Interviewer: The target is a helix-turn-helix transcriptional regulator from Alphaproteobacteria. Every effect discussed here rests on how a structure prediction model rates the interface, so structures and outcomes alike are computed, not measured.
Target sequence: MDIEFEKLGTDKVVINLDDFEDMLDALAFDRAAVAAHGEAFPFEIAERLLAGENPVRVYRTYRNMTQTTLASQIGLSQAAIAEIESGRKMGSTASLKKIAQALNVDLDDLV
Starting binder sequence: GSYSLKERLELREKALELAPEYKPVSEKMYERHNEILKSTLFSGETLEFIIEALEERLKPREKRLKRRKKKKQ

Folding the sequences together gives this model.
């Protein structure tokens, strides 16, 4: 960020008011983004979801988890996870809640 | 509540539309913010915070920019 300024004495500067407001706007954006409510993901995650990839698979692979590892954490078989990811089976609300907890995402991210 | 992917994408587009166009320093800063918005899937709640922050800081500037455009006419 390049801001023109003039020194005033030894401990003060004079800057353009619009530049000062730009600095405040940048700070406000950064504070809002850093104070995130919920996890921020690379936008590639949205691209996979828009392409029709199953959300459980998207977030599982993002977490570097195998189907077997995910299944074992929540008391399901690997085959059950595979059926949910392929669309052959709609996961129950209870199963999707367990999956969301294991993947550390919101339930709404999976539906 | 919670936010669908569609709602999050709509909020993201709204945040991207809030960049001012009239000052070189602002342009560079909002280009950086736009790059962050384009590369990141934020939660809906975070996007609401970002939009609110941008709207609160931009309203006085928008009034000044509109007055300057009107004077040039």
């Amino acid at each position: 960020m390049d801001i023109e300024f003039e020194k005033l004495g030894t401990d003060k500067v004079v800057i353009n008011l619009d530049d000062f407001e730009d600095m405040l706007d940048a700070l406000a954006f950064d504070r809002a983004a850093v104070a995130a409510h919920g996890e921020a993901f690379p936008f590639e995650i949205a691209e996979r979801l828009l392409a029709g990839e199953n959300p459980v698979r998207v977030y599982r692979t993002y977490r570097n988890m195998t189907q077997t590892t995910l299944a074992s954490q929540i008391g399901l078989s690997q085959a059950a996870i595979a059926e949910i990811e392929s669309g052959r089976k709609m996961g129950s609300t209870a199963s999707l809640k367990k999956i969301a907890q294991a993947l550390n995402v919101d339930l709404d991210d999976l539906v | 509540g919670s936010y669908s992917l569609k709602e999050r994408l709509e909020l993201r587009e709204k945040a991207l539309e809030l960049a001012p166009e009239y000052k070189p320093v602002s342009e560079k800063m909002y280009e950086r913010h736009n790059e962050i918005l384009k590369s990141t899937l934020f939660s809906g709640e975070t996007l609401e915070f970002i939009i609110e922050a941008l709207e609160e800081r931009l309203k006085p500037r928008e009034k000044r920019l509109k007055r300057r455009k009107k004077k040039k006419q």

Interviewer: The first variant combines S2G, H33F and K38T. S2, in the opening loop, grazes the target's D108. H33, on helix 2, packs against the target's A26 and F29, and K38, near that helix's end, just reaches F43. Would you expect these changes to loosen this binder's hold on the target?

Designer: Yes, the predicted hold loosens greatly, so the starting design remains the running best. The model no longer settles on a trustworthy placement, so new contacts can't be read. The old contacts don't show which of the three changes is responsible.

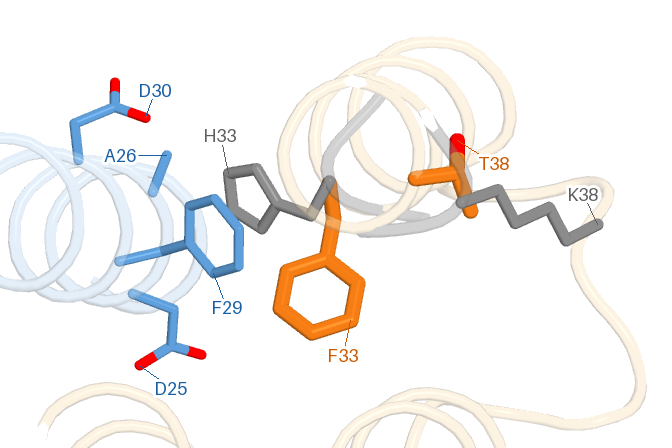
H33F and K38T near the target's D25, A26, F29 and D30, with old side chains gray, new ones orange and target residues blue. In every panel, a dashed line is a polar contact in that particular model; the text goes by what most predictions agree on, which may be fewer bonds.

Interviewer: Next come E62Q and R67L, both on helix 3. Neither E62 nor R67 has a steady contact with the target. Can you please tell me, is this variant better, worse, or the same as the running best for binding the target?

Designer: Better, by a plain margin in the prediction. Both changes are carried forward. Q62 and L67 still touch nothing on the target, but contacts shift elsewhere: the binder's F49 gains the target's A32, and T46 trades A36 for A33. The contacts don't explain how two residues off the interface bring this about.

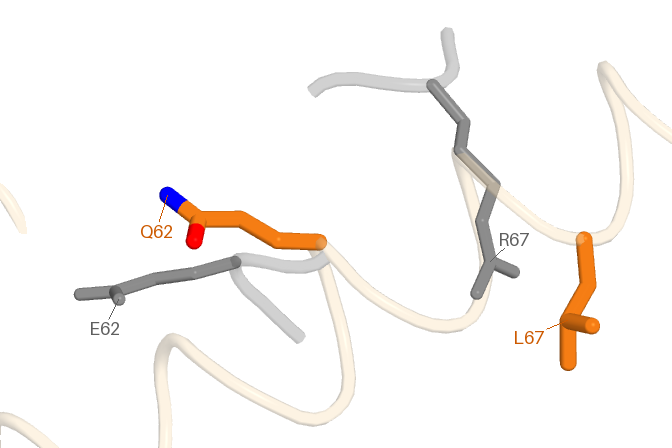
E62Q and R67L, with no target residue close enough to be drawn.

Interviewer: Now H33F, S39N and R64L. In the running best, H33 packs on the target's D25 and F29. S39, at the end of helix 2, pairs backbone to backbone with F43, and R64, on helix 3, forms a salt bridge with the target's E21. What's the binding outcome?

Designer: An improvement, and a large one by prediction, so all three changes are kept. F33 holds D25 and F29 and adds A26. N39 keeps the backbone pairing, while L64 gives up the salt bridge but still packs on E21. A likely contributor is phenylalanine's greasy ring, which suits F29 and A26 better than histidine does. H33F also sat in the first variant, which failed, so its company seems to matter, and no variant tests it alone.

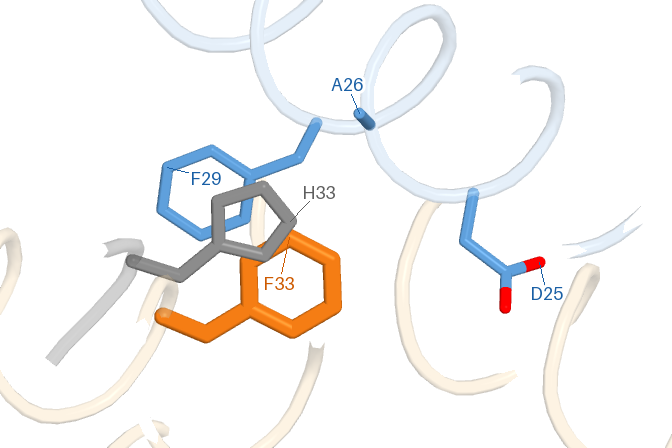
H33F beside the target's D25, A26 and F29.

Interviewer: Then E45K and F49H, both on helix 3. E45 packs on the target's A36, and F49 lies across A32, A35 and A36. Would it be possible for you to tell me how binding shifts, if at all, with this variant?

Designer: It shifts sharply downward in the prediction, and the running best stands. Neither K45 nor H49 keeps a steady contact. Histidine is more polar than phenylalanine, which probably suits this alanine patch poorly, though E45K may share the blame.

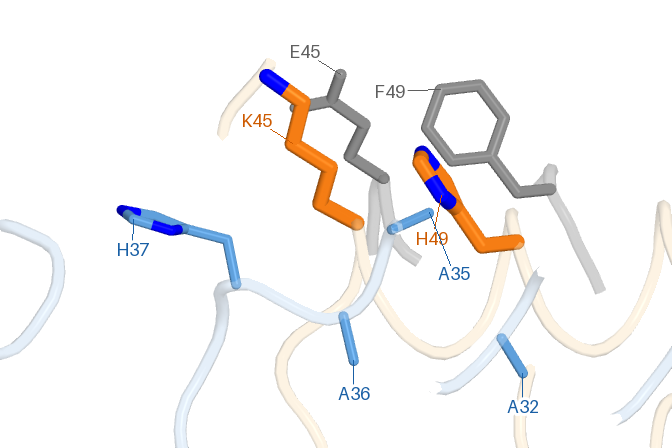
E45K and F49H near the target's A32, A35, A36 and H37.

Interviewer: What about L9I, R12Y and L37F? On helix 1, L9 packs on the target's F43 and L50, and R12 on F43. On helix 2, L37 packs on F29. Would you expect the trio to loosen the binder's hold?

Designer: Yes, by a wide predicted margin, and the trio is dropped. No dependable pose emerges. All three replacements are still largely hydrophobic, so greasiness alone evidently isn't enough. Altered side-chain shape may be the problem, but the changes can't be separated.

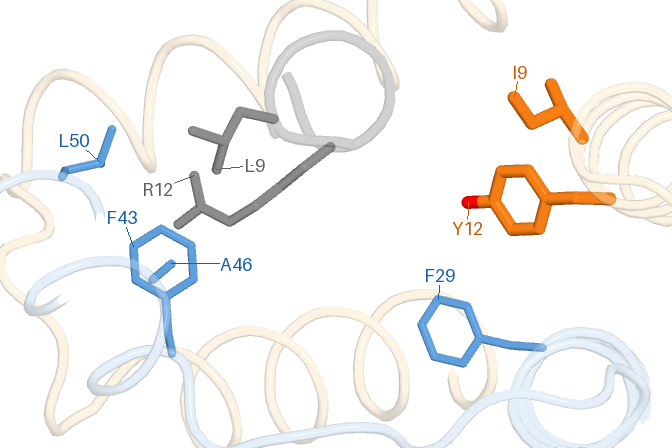
L9I and R12Y near the target's F29, F43, A46 and L50.

Interviewer: The next variant has G1Y, R57A and R68N. G1 brushes the target's D106 and D108. On helix 3, R57 forms salt bridges with the target's E21 and D25 and packs on L24, D25 and A28, while R68 forms one with D18. Is it better, worse, or the same as the running best?

Designer: Worse, by a large predicted margin, so the running best holds. The complex loses its confident placement. R57A and R68N both remove positive charge facing acidic residues, a likely cause, though G1Y can't be excluded.

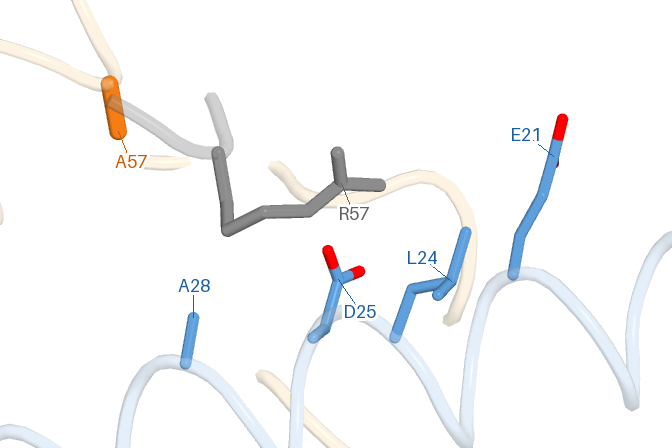
R57A near the target's E21, L24, D25 and A28.

Interviewer: Now E21K, R32Y and F42Y. The binder's own E21, on helix 1, has no steady contact. R32, on helix 2, forms a salt bridge with the target's D30, and F42, in the loop before helix 3, packs on A33 and A40. What's the binding outcome?

Designer: A reduction, predicted to be large, and none of these is kept. Y32 hydrogen-bonds to D30 and packs on A26, and Y42 keeps both alanines. K21 still touches nothing, yet R61 loses its salt bridge with the target's D22. Tyrosine's lack of positive charge opposite D30 may contribute.

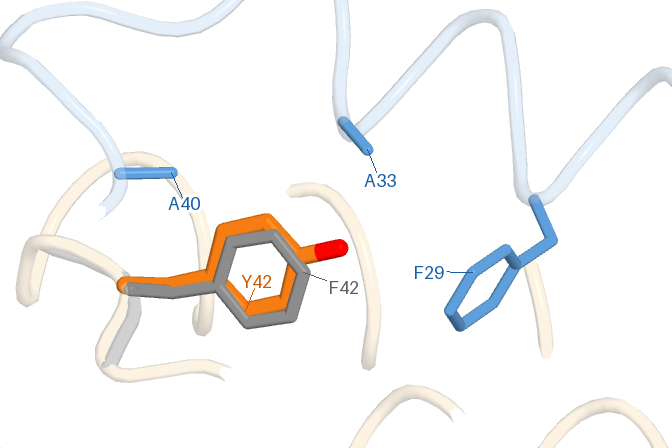
F42Y beside the target's F29, A33 and A40.

Interviewer: Here are R32P, T40K and L41M. R32 bridges to the target's D30. T40, in the loop, grazes A40, F41 and F43. Its neighbor L41 pairs backbone to backbone with F41 and packs on F41, F43, I45 and A46. How does binding shift, if at all?

Designer: It shifts far downward, according to the prediction, leaving the running best in place. The pose can't be trusted. Proline tends to disrupt a helix, and R32 sits in one, so R32P is a plausible culprit, but not an isolated one.

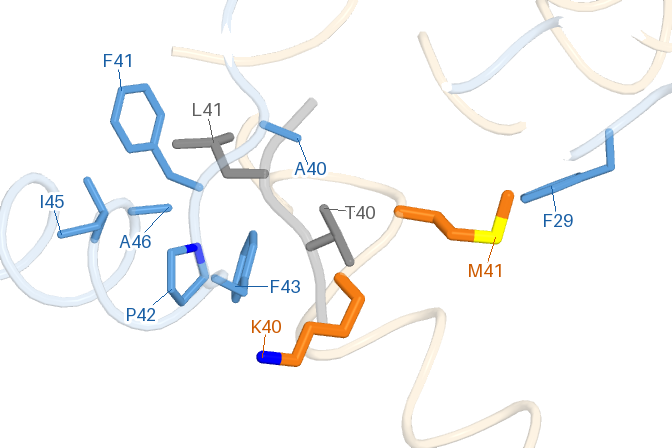
T40K and L41M near the target's F29, A40, F41, P42, F43, I45 and A46.

Interviewer: Consider S2F, R8H and L64A. S2 grazes the target's D108, R8 on helix 1 forms a salt bridge with D109, and L64 on helix 3 packs on E21. Would you expect this to loosen the hold?

Designer: Yes, the modelled hold weakens greatly, and the changes are discarded. There is no reliable placement to read. Histidine is shorter than arginine and often uncharged, so it is probably a weaker partner for D109.

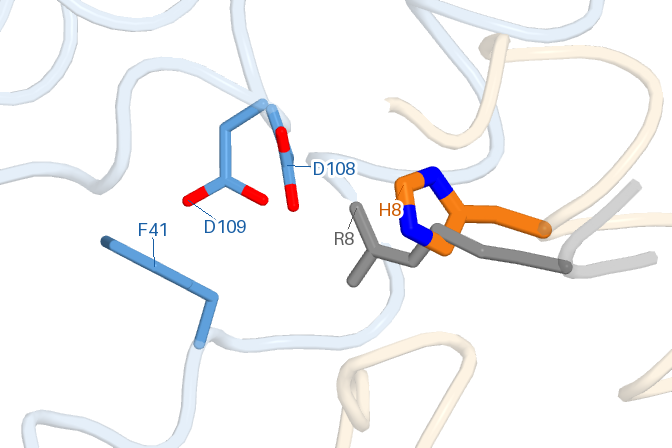
R8H near the target's F41, D108 and D109.

Interviewer: S2K, L5D and L64I come next. S2 and L64 have the contacts just described, and L5, on helix 1, packs on the target's L49 and L50. Better, worse, or the same?

Designer: Worse, again by a large predicted margin, with the running best unchanged. The model finds no convincing pose. L5D puts a negative charge against two leucines, which is the likeliest fault, though the other changes came with it.

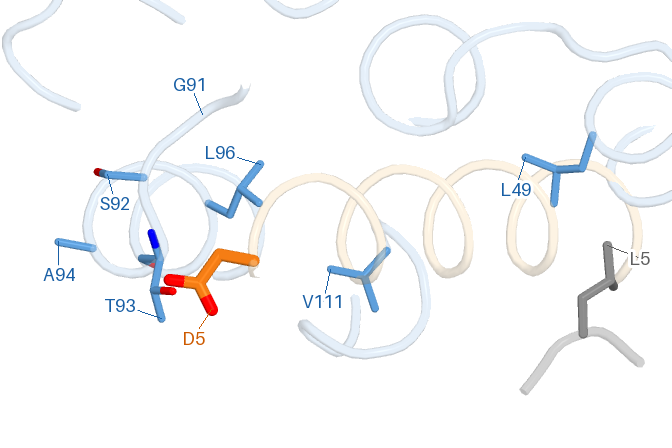
L5D near the target's L49, G91, S92, T93, A94, L96 and V111.

Interviewer: Then R32Y with R61N. R32 bridges to the target's D30. R61, on helix 3, forms salt bridges with D22 and D25 and packs on E21 and D25. What's the binding outcome?

Designer: A reduction, and a large one by prediction, so neither change stays. Y32 packs on A26 without reaching D30, and N61 makes no steady contact. The binder's K28 gains a salt bridge with D19, which evidently doesn't compensate. Losing two positive charges from an acidic site is the probable reason.

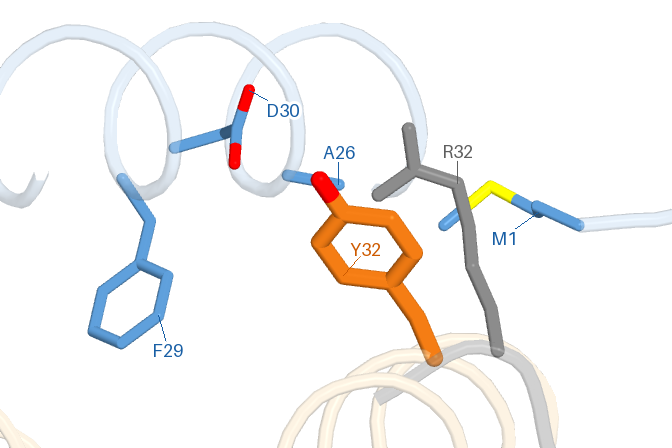
R32Y near the target's M1, A26, F29 and D30.

Interviewer: What about S43V and R68H? S43, in the loop, lightly touches the target's H37, G38 and E39, and R68, on helix 3, bridges to D18. How does binding shift, if at all?

Designer: It shifts strongly downward in the prediction, and the running best survives. The pose is lost. R68H probably weakens the charge pairing with D18, but S43V also removes a polar group, and nothing separates the two.

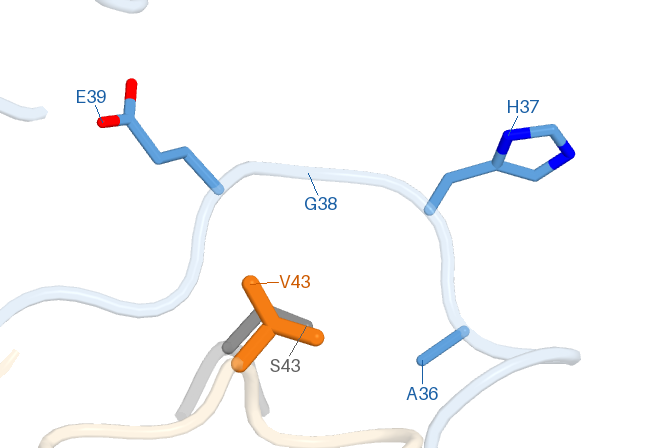
S43V near the target's A36, H37, G38 and E39.

Interviewer: Now K38I and T46V. K38 just reaches the target's F43, and T46, on helix 3, packs on A33. Would you expect these to loosen the hold?

Designer: Yes, considerably, by prediction, and both are dropped. The binder settles differently: I38 still only grazes F43, while V46 leaves A33 for H37. Contacts from Y22 to D25, S26 to D22 and M29 to M1 disappear. The contacts show the shift but not which change causes it.

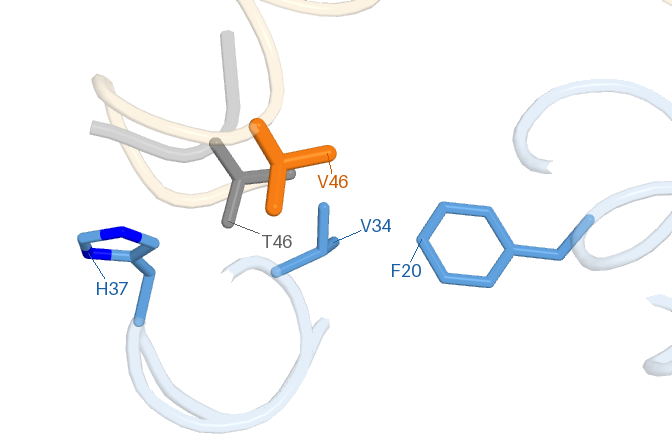
T46V near the target's F20, V34 and H37.

Interviewer: F42L, R61V and L64Y are next. F42 packs on the target's A33 and A40, R61 bridges to D22 and D25, and L64 packs on E21. Better, worse, or the same?

Designer: Worse, by a large computed margin, so the running best is untouched. No pose can be relied on. Valine can't replace arginine's charge beside those aspartates, a likely part of the loss.

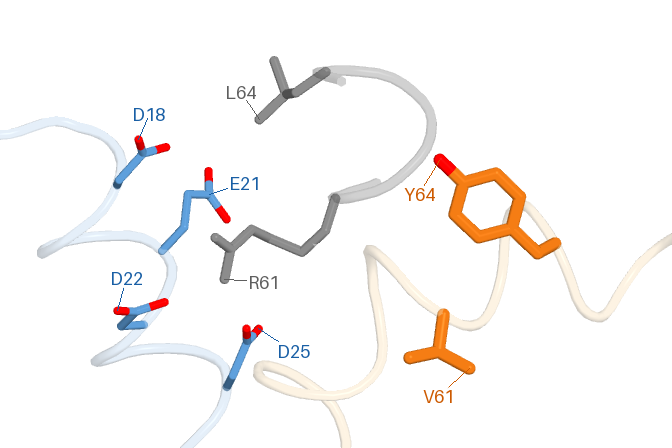
R61V and L64Y near the target's D18, E21, D22 and D25.

Interviewer: And E45M with R68I? E45 packs on the target's A36, and R68 bridges to D18. What's the binding outcome?

Designer: A reduction, predicted to be large, and neither change is kept. The placement becomes uncertain. Isoleucine offers D18 no charge, which may matter more than any grease methionine adds near A36, but that is an inference.

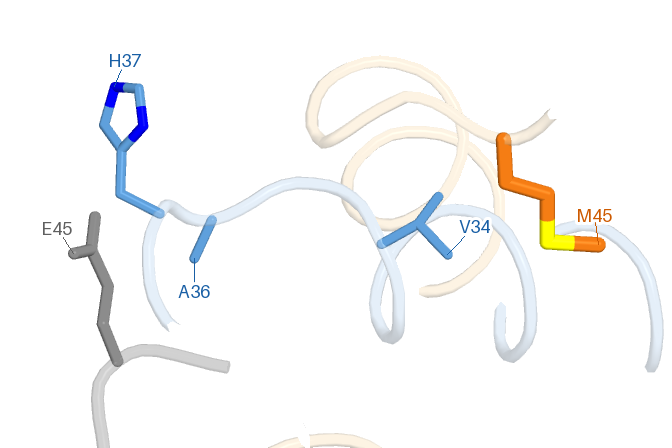
E45M near the target's V34, A36 and H37.

Interviewer: Consider S26E and R61M. S26, in the loop between helices 1 and 2, hydrogen-bonds to the target's D22, and R61 bridges to D22 and D25. How does binding shift, if at all?

Designer: It shifts well downward in the model's view, and the running best remains. The pose is no longer credible. One change adds negative charge near D22 and the other removes positive charge, so repulsion is a reasonable suspect.

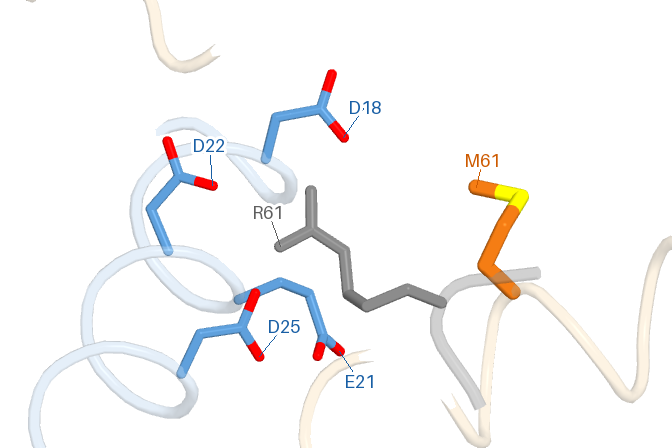
R61M near the target's D18, E21, D22 and D25.

Interviewer: Then R12Y, R32Y and L41F. R12 packs on the target's F43, R32 bridges to D30, and L41 packs on F41, F43, I45 and A46. Would you expect them to loosen the hold?

Designer: Yes, the predicted hold loosens greatly, and all three are rejected. No firm placement remains. R32Y again removes the charge facing D30, a probable factor, though the bulkier ring at 41 may also fit badly.

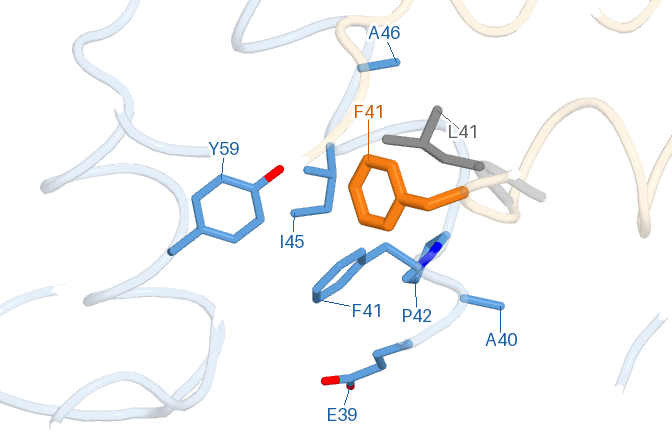
L41F near the target's E39, A40, F41, P42, I45, A46 and Y59.

Interviewer: So which design finishes as the best?

Designer: The one carrying E62Q, R67L, H33F, S39N and R64L, predicted to be far better than the start.
Final binder sequence: GSYSLKERLELREKALELAPEYKPVSEKMYERFNEILKNTLFSGETLEFIIEALEERLKPRQKLLKLRKKKKQ

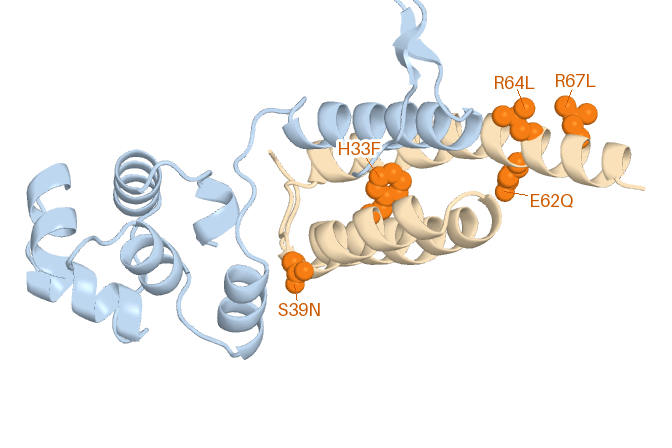
The whole final complex, with the target pale blue, the binder pale orange and the side chains that differ from the start shown as orange spheres.

Interviewer: What does this target want from a binder?

Designer: The predictions favor two kinds of surface. Against the target's acidic residues, they favor arginine: R57, R61 and R68 facing D18, E21, D22 and D25, R32 facing D30, and R8 facing D109. Every variant that replaces one of these does much worse, though always alongside other changes. Position 64 is the exception, since leucine there belongs to the best design.

Against the greasy patches, they favor well-fitted hydrophobics: F33, I36, L37, I50 and L54 around F29, L5 and L9 by L49 and L50, L41 among F41, F43, I45 and A46, and F42 and F49 over the alanines.

What to avoid is charge against the leucines, extra negative charge near D22, and proline within helix 2. Even similar swaps, such as L9I or L41M, appear only in variants that fare badly, so fit may matter as much as greasiness. Because changes were always tried together, these remain leanings, and whether the final design really binds is unknown.